Interviewer: A tryptophan juts from a helical stretch of our target, a basic leucine zipper domain-containing protein from Pancrustacea.

The target reads: MYTQSQQPNKQSQPHAKIEKDSIVTQQIYAPLSPCPIPDINDDDLVSISVRDLNRTLKMRGLNREEIVRMKQRRRTLKNRGYAASCRIKRIEQKDVLESEKSHEWLELEQMHEENEQINKEIENWKKKYMALLEFAAQNDIPIPPELEIC

The starting minibinder reads: PPLSREELRRKPRTALERARVENIFLRGLDRALEERMKEYMDSVVEQARRRGIDPHELRRDLLEIQRGLPRMQRRVNRLVDEVIADIERRQ

Folding the sequences together gives this model.
Amino acid sequence: MYTQSQQPNKQSQPHAKIEKDSIVTQQIYAPLSPCPIPDINDDDLVSISVRDLNRTLKMRGLNREEIVRMKQRRRTLKNRGYAASCRIKRIEQKDVLESEKSHEWLELEQMHEENEQINKEIENWKKKYMALLEFAAQNDIPIPPELEIC
Amino acid sequence: PPLSREELRRKPRTALERARVENIFLRGLDRALEERMKEYMDSVVEQARRRGIDPHELRRDLLEIQRGLPRMQRRVNRLVDEVIADIERRQ
Repeated sequence: MYTQSQQPNKQSQPHAKIEKDSIVTQQIYAPLSPCPIPDINDDDLVSISVRDLNRTLKMRGLNREEIVRMKQRRRTLKNRGYAASCRIKRIEQKDVLESEKSHEWLELEQMHEENEQINKEIENWKKKYMALLEFAAQNDIPIPPELEIC
Repeated sequence: PPLSREELRRKPRTALERARVENIFLRGLDRALEERMKEYMDSVVEQARRRGIDPHELRRDLLEIQRGLPRMQRRVNRLVDEVIADIERRQ
């Protein structure tokens, strides 16, 4: 079972760039050895429910000793706050996306303004066409069929 | 140059991509309308001149007309509606 008993820090406004908790925590605890079982990364290991943990590890071909080691690794990762550092990484990605969105918003406003101007030009062309039709009708001037617009 | 079919069928992922697709379509439509209207205006003005009708009156009438080209307007409206619908589905 994958449980975060603390309130998930659902990005309640840690955008003050509190670098210490997100980056330093991972750097200080960085050297767990590489996972000895290459088929399961640490994110997956923490995500497996407790109910399914033994079955999943057996289906991956782990023997009893390997299962015990992976269960201990899962506990170590949870004790080190692995889920909290995933949340911090999500906050950092959000800040980058917000900066890119500001540039997209500026370009969007410029494109909307240009599209509005082109729409006004199209409306002017429609007015000219209707005036041409009215003039031709009032003076009994035939419009060549190849130039008619429906 | 006109857009390929694949570019026109690509679903926009952001409002900016949708606005860019609309811009390309509107520029093409504006140019096509300008070229077609020049042909119509030249033909009718020439025939009016041959019949002694004042071309300055034609220009004044053009400024007073309020109706459009319904076929072209329907195409533009339909494209805009489709882009807006794609935006709402992605949100």

What evidence are we discussing?

Designer: Every structure and outcome here is predicted, with no binding measurements involved. Each round alters the template, meaning the best design so far. Substitutions are always in the binder, which ends at residue 91, so higher numbers belong to the target.

Interviewer: If Leu16 to Tyr, Leu58 to Phe and Arg67 to Glu are the only differences from the start, does binding stay the same?

Designer: No, it is predicted to decrease. Leu16 originally rests against the target's Glu107 and Leu108, and Leu58 against Phe135. The variant cannot be placed reliably, so contacts offer no explanation.

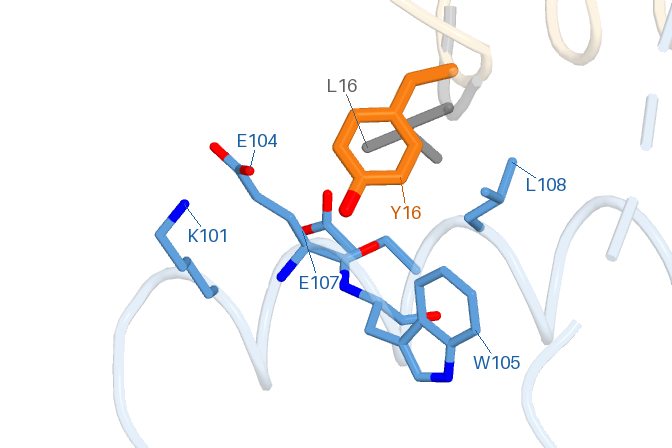
Leu16 to Tyr near target Glu107 and Leu108, with the old side chain gray, the new one orange and target residues blue. In every panel, a dashed line is a polar contact in that particular model; some don't hold up in repeat predictions, and the text doesn't count them.

Interviewer: Might Asn23 to Gln, Glu57 to Arg and Arg67 to Leu make binding poorer?

Designer: No, this variant should bind far better, and it becomes the template. The longer Gln23 keeps the hydrogen bond to target Asn115 and adds one to Glu114. Position 57, previously unengaged, hydrogen-bonds to Asn139, and Leu67 gains a backbone hydrogen bond with Lys128. Any of these could contribute.

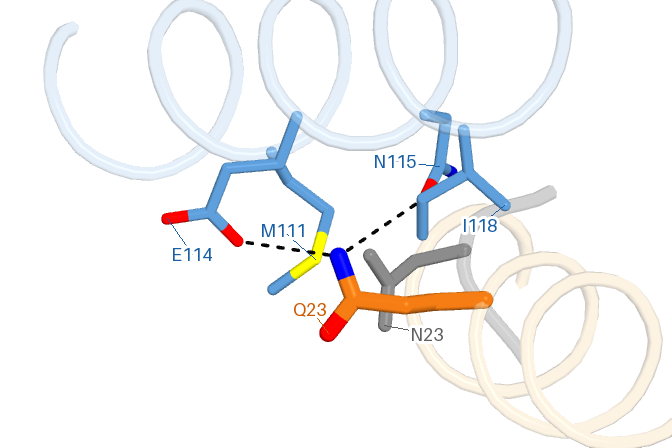
Asn23 to Gln beside target Met111, Glu114, Asn115 and Ile118.

Interviewer: Does a variant with Arg20 to Met, Asp30 to Arg and Arg51 to Tyr outperform that template?

Designer: No, it is expected to underperform. Arg30 turns a like-charge encounter with target Glu121 into a salt bridge. However, Met20 loses the bridge to Glu107, and Tyr51 releases Asp140 and Ile141, which may outweigh the gain.

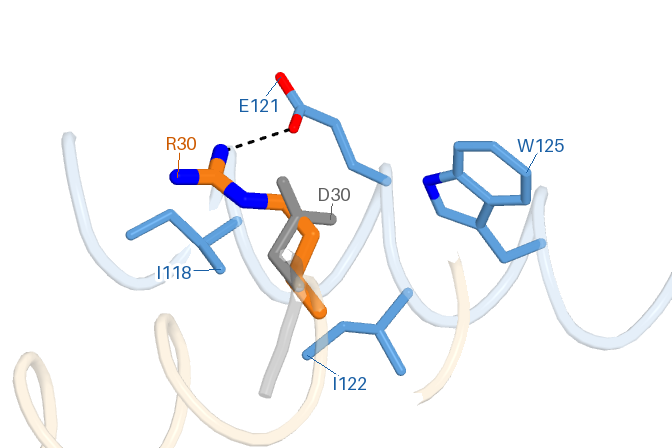
Asp30 to Arg beside target Ile118, Glu121 and Trp125.

Interviewer: With only Ala15 to Pro, Asp30 to Glu and Leu67 to Arg, is binding unchanged?

Designer: No, predicted binding falls. Pro15 still meets target Leu108, but Glu30 loses the Trp125 hydrogen bond while staying near the negative Glu121. Arg67 gives up the backbone bond with Lys128.

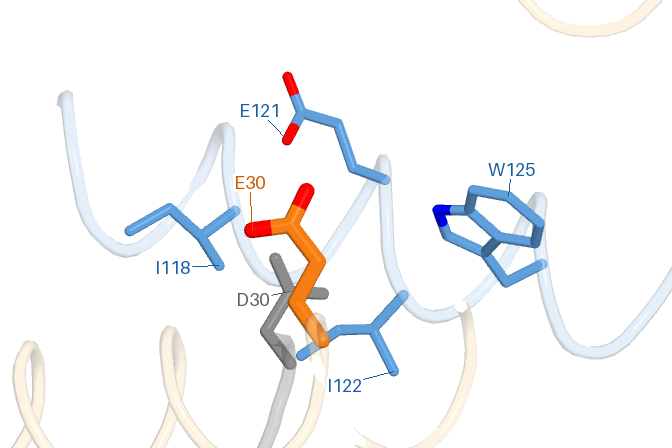
Asp30 to Glu near target Glu121 and Trp125, with the old binder overlaid on the new pose.

Interviewer: Should we expect poorer binding from Arg13 to Glu, Arg57 to Tyr and Leu67 to Gln?

Designer: Yes, far poorer binding is expected. Glu13 brings negative charge near target Glu104, the hydrogen bonds from positions 57 and 67 disappear, and the binder shifts.

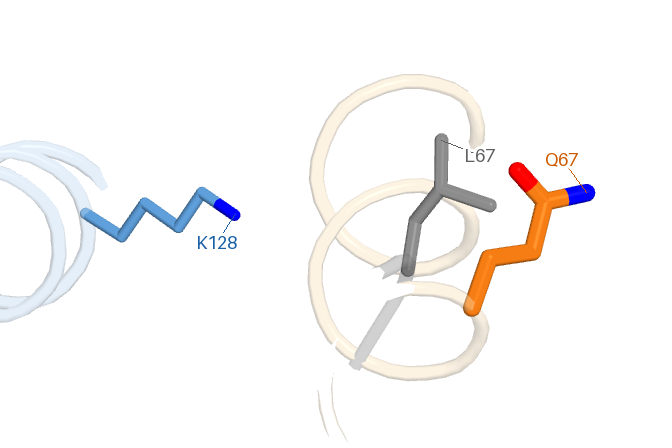
Leu67 to Gln near target Lys128.

Interviewer: Do Arg27 to Met, Met41 to Glu and Arg57 to Thr improve on the template?

Designer: No, the modelled variant shifts and does far worse. Met27 only grazes target Ile118, and Thr57 loses Asn139. Glu41 trades nonpolar contact with Leu132 for a salt bridge to Lys128, apparently too little compensation.

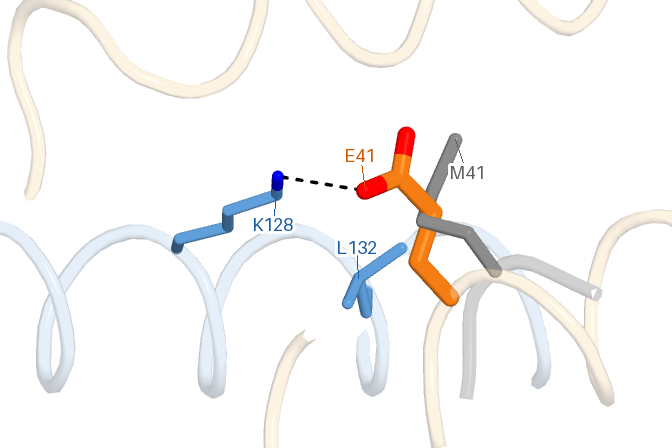
Met41 to Glu beside target Lys128 and Leu132.

Interviewer: Would binding hold steady with just Arg27 to Trp, Leu33 to Trp and Met41 to Tyr?

Designer: No, it is predicted to weaken. Trp33 lies against target Trp125 and Tyr129 but loses the backbone bond with the latter, while Trp27 and Tyr41 merely brush Ile118 and Leu132. The binder moves, perhaps to accommodate the bulky rings.

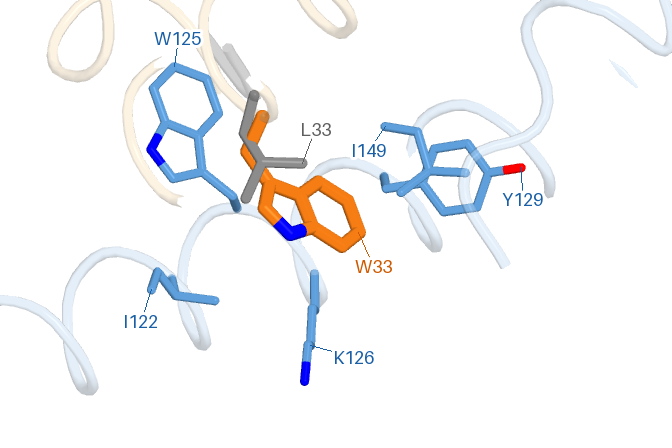
Leu33 to Trp among target Trp125, Lys126, Tyr129 and Ile149.

Interviewer: Might Leu29 to Glu, Tyr40 to Leu and Ser43 to Tyr weaken binding?

Designer: No, binding should improve, and all three carry forward into the template. Glu29 retains contact with target Ile122 and adds a salt bridge to Lys126. Leu40 still fits against Tyr129, Leu132, Leu133 and Leu147. Where serine hardly reaches Pro144, Tyr43 covers Pro142 through Pro144 and Leu147, and hydrogen-bonds to the Pro142 backbone.

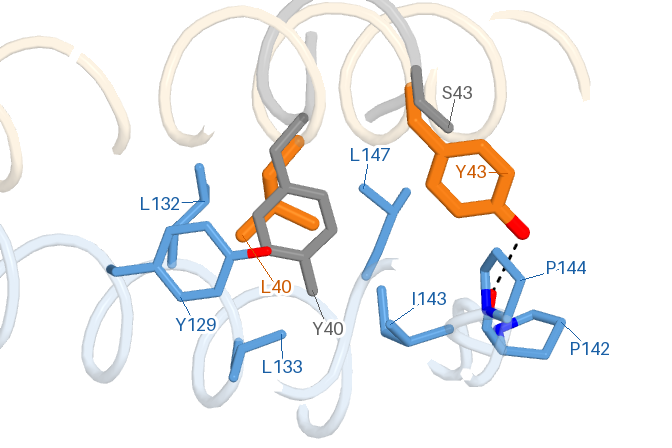
Tyr40 to Leu and Ser43 to Tyr near target Tyr129, Leu132, Pro142 and Leu147.

Interviewer: Does combining Asp30 to Leu, Gln66 to Val and Leu67 to Val beat this template?

Designer: No, they are predicted to perform alike, so the template stays. Leu30 replaces the hydrogen bond to target Trp125 with nonpolar contact and removes the like charge near Glu121, possibly an even trade. Val66 remains marginal, and Val67 preserves the backbone bond with Lys128.

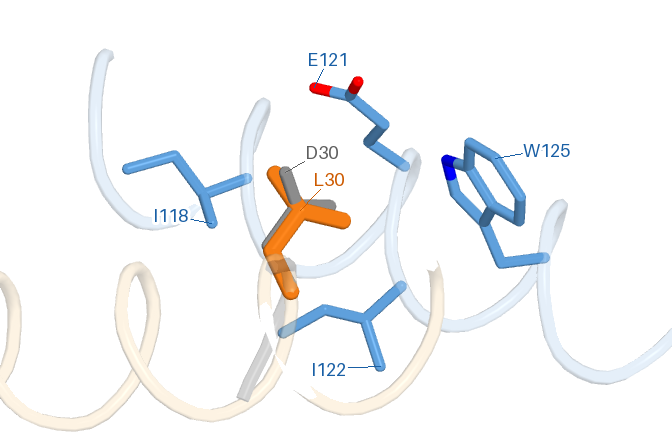
Asp30 to Leu beside target Glu121, Ile122 and Trp125.

Interviewer: If only Pro12 to Met, Glu34 to Ile and Glu39 to Trp differ, is binding the same?

Designer: No, computed binding drops sharply. Met12 extends beyond target Trp105 to its neighbours, Ile34 keeps Trp125, and Trp39 settles against Leu147. Those contacts don't explain the drop, though binder Leu33 loses Cys150 and Arg36 loses its bond to the Ile149 backbone.

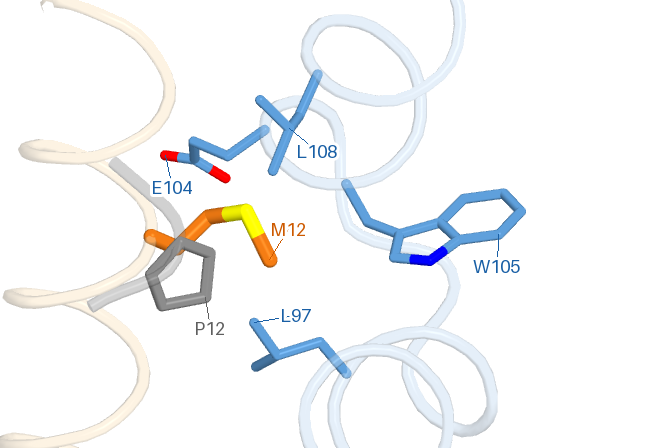
Pro12 to Met near target Leu97, Trp105 and Leu108, with the old binder overlaid on the new pose.

Interviewer: Might Leu16 to Asp, Ala19 to Ser and Glu29 to Asp give a poorer binder?

Designer: Yes, much poorer binding is expected, in a different pose. Asp16 abandons target Glu107 and Leu108, Ser19 leaves Met111 and Asn115, and Asp29 loses Ile122 and Lys126. Polar groups probably suit the greasy Leu108 and Met111 surface badly.

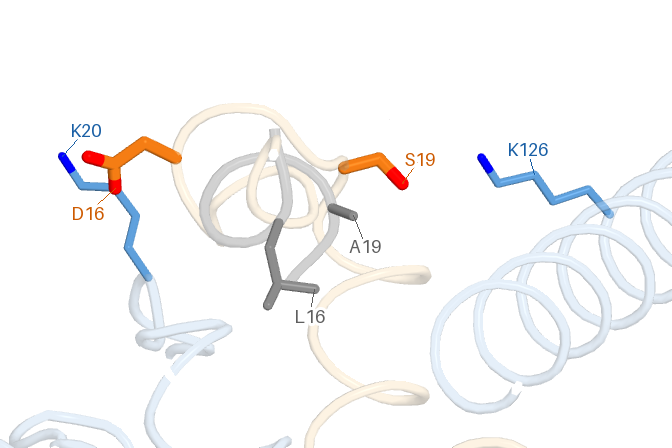
Ala19 to Ser and Leu16 to Asp with target Lys20 and Lys126, the old binder overlaid on the new pose.

Interviewer: Does a variant with Val44 to Ser, Asp61 to Tyr and Leu62 to Phe outperform the template?

Designer: No, it should fall far short. Tyr61 adds a hydrogen bond to target Gln138, but Ser44 loses valine's fit against Leu132 and Phe135, and Phe62 also leaves Phe135. Uncovering this hydrophobic patch is a plausible cost.

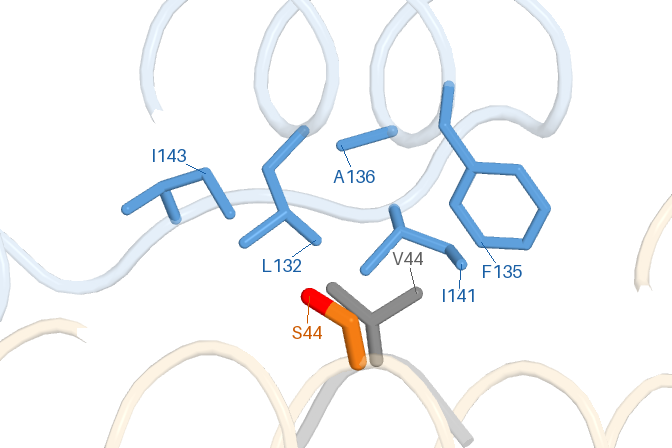
Val44 to Ser near target Leu132, Phe135, Ile141 and Ile143.

Interviewer: Would Glu34 to Leu, Glu39 to Arg and Met72 to Gln leave binding as it is?

Designer: No, a large decrease is predicted. Leu34 keeps target Trp125 and Arg39 meets Leu147, but Gln72 leaves Trp125 to hydrogen-bond with Asn124 and the Glu121 backbone. Losing methionine's cover of the ring may matter, as may the disappearance of binder Glu29's salt bridge.

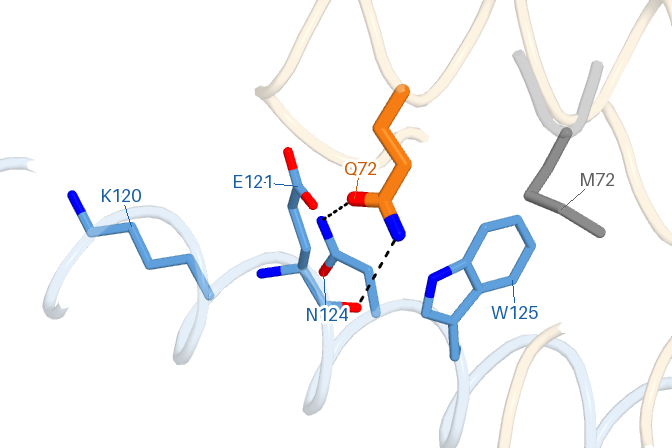
Met72 to Gln near target Glu121, Asn124 and Trp125, with the old binder overlaid on the new pose.

Interviewer: Could Ala15 to Lys, Leu33 to Pro and Glu39 to Pro reduce binding?

Designer: Yes, it should be far poorer. Lys15 keeps target Leu108 and Pro39 stays peripheral, but Pro33 retains only Trp125, losing Ile122, Lys126 and Cys150. Proline lacks the backbone hydrogen that helices rely on, so distortion could explain the accompanying shift in pose.

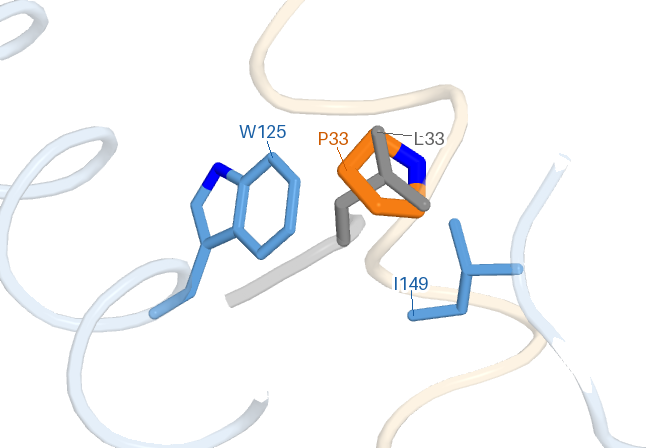
Leu33 to Pro near target Trp125 and Ile149, with the old binder overlaid on the new pose.

Interviewer: Do Glu29 to Leu, Asp30 to Asn and Asp42 to Glu outdo the template?

Designer: No, the variant is predicted to underperform. Asn30 hydrogen-bonds to target Glu121 as well as Trp125, and position 42 stays off the interface. Leu29 cannot form the Lys126 salt bridge, which may be the main loss.

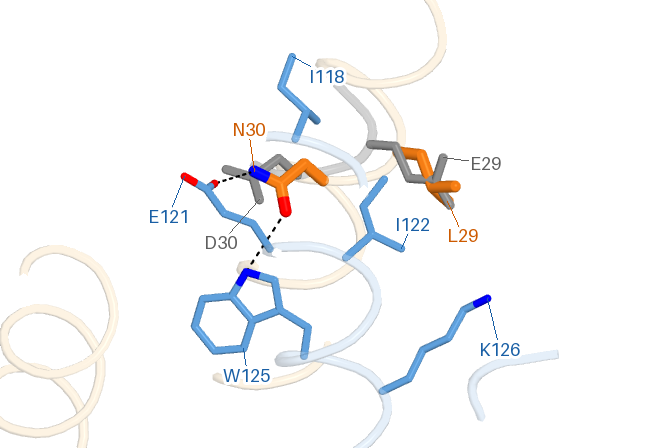
Asp30 to Asn and Glu29 to Leu near target Glu121, Trp125 and Lys126.

Interviewer: Which design ranks highest overall?

Designer: The one combining Asn23 to Gln, Leu29 to Glu, Tyr40 to Leu, Ser43 to Tyr, Glu57 to Arg and Arg67 to Leu. Its interface is modelled with confidence, and it is predicted to bind far better than the start.

Its sequence is: PPLSREELRRKPRTALERARVEQIFLRGEDRALEERMKELMDYVVEQARRRGIDPHRLRRDLLEIQLGLPRMQRRVNRLVDEVIADIERRQ

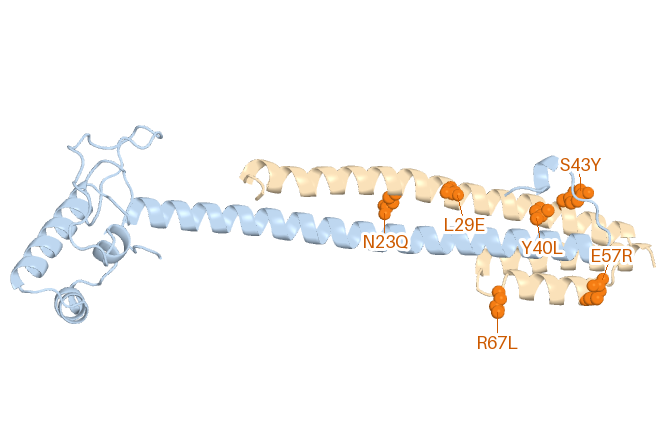
The whole final complex, with the target pale blue, the binder pale orange and side chains differing from the start as orange spheres.

Interviewer: What does this target want from a binder?

Designer: The predictions favor a nonpolar stripe along the binder's first helix: Leu16 and Ala19 against target Leu108 and Met111, Leu26 against Ile118, Leu33 and Met37 around Trp125, and Leu40, Met41 and Val44 around Leu132. Binder Tyr43 covers the target's Pro142 loop, Leu58 and Leu62 cover Phe135, and Met72 joins in at Trp125.

Alongside, they favor long polar side chains with partners on the target: Arg20 with Glu107, Gln23 with Glu114 and Asn115, Glu29 with Lys126, Arg51 with the Asp140 backbone, and Arg57 with Asn139. Leucine or valine suits binder position 67.

Because substitutions come in groups, these individual preferences are inferences. The predictions argue against prolines in mid-helix, crowding the stripe's middle with large rings, and swapping its nonpolar side chains for polar ones that lose the hydrophobic contact.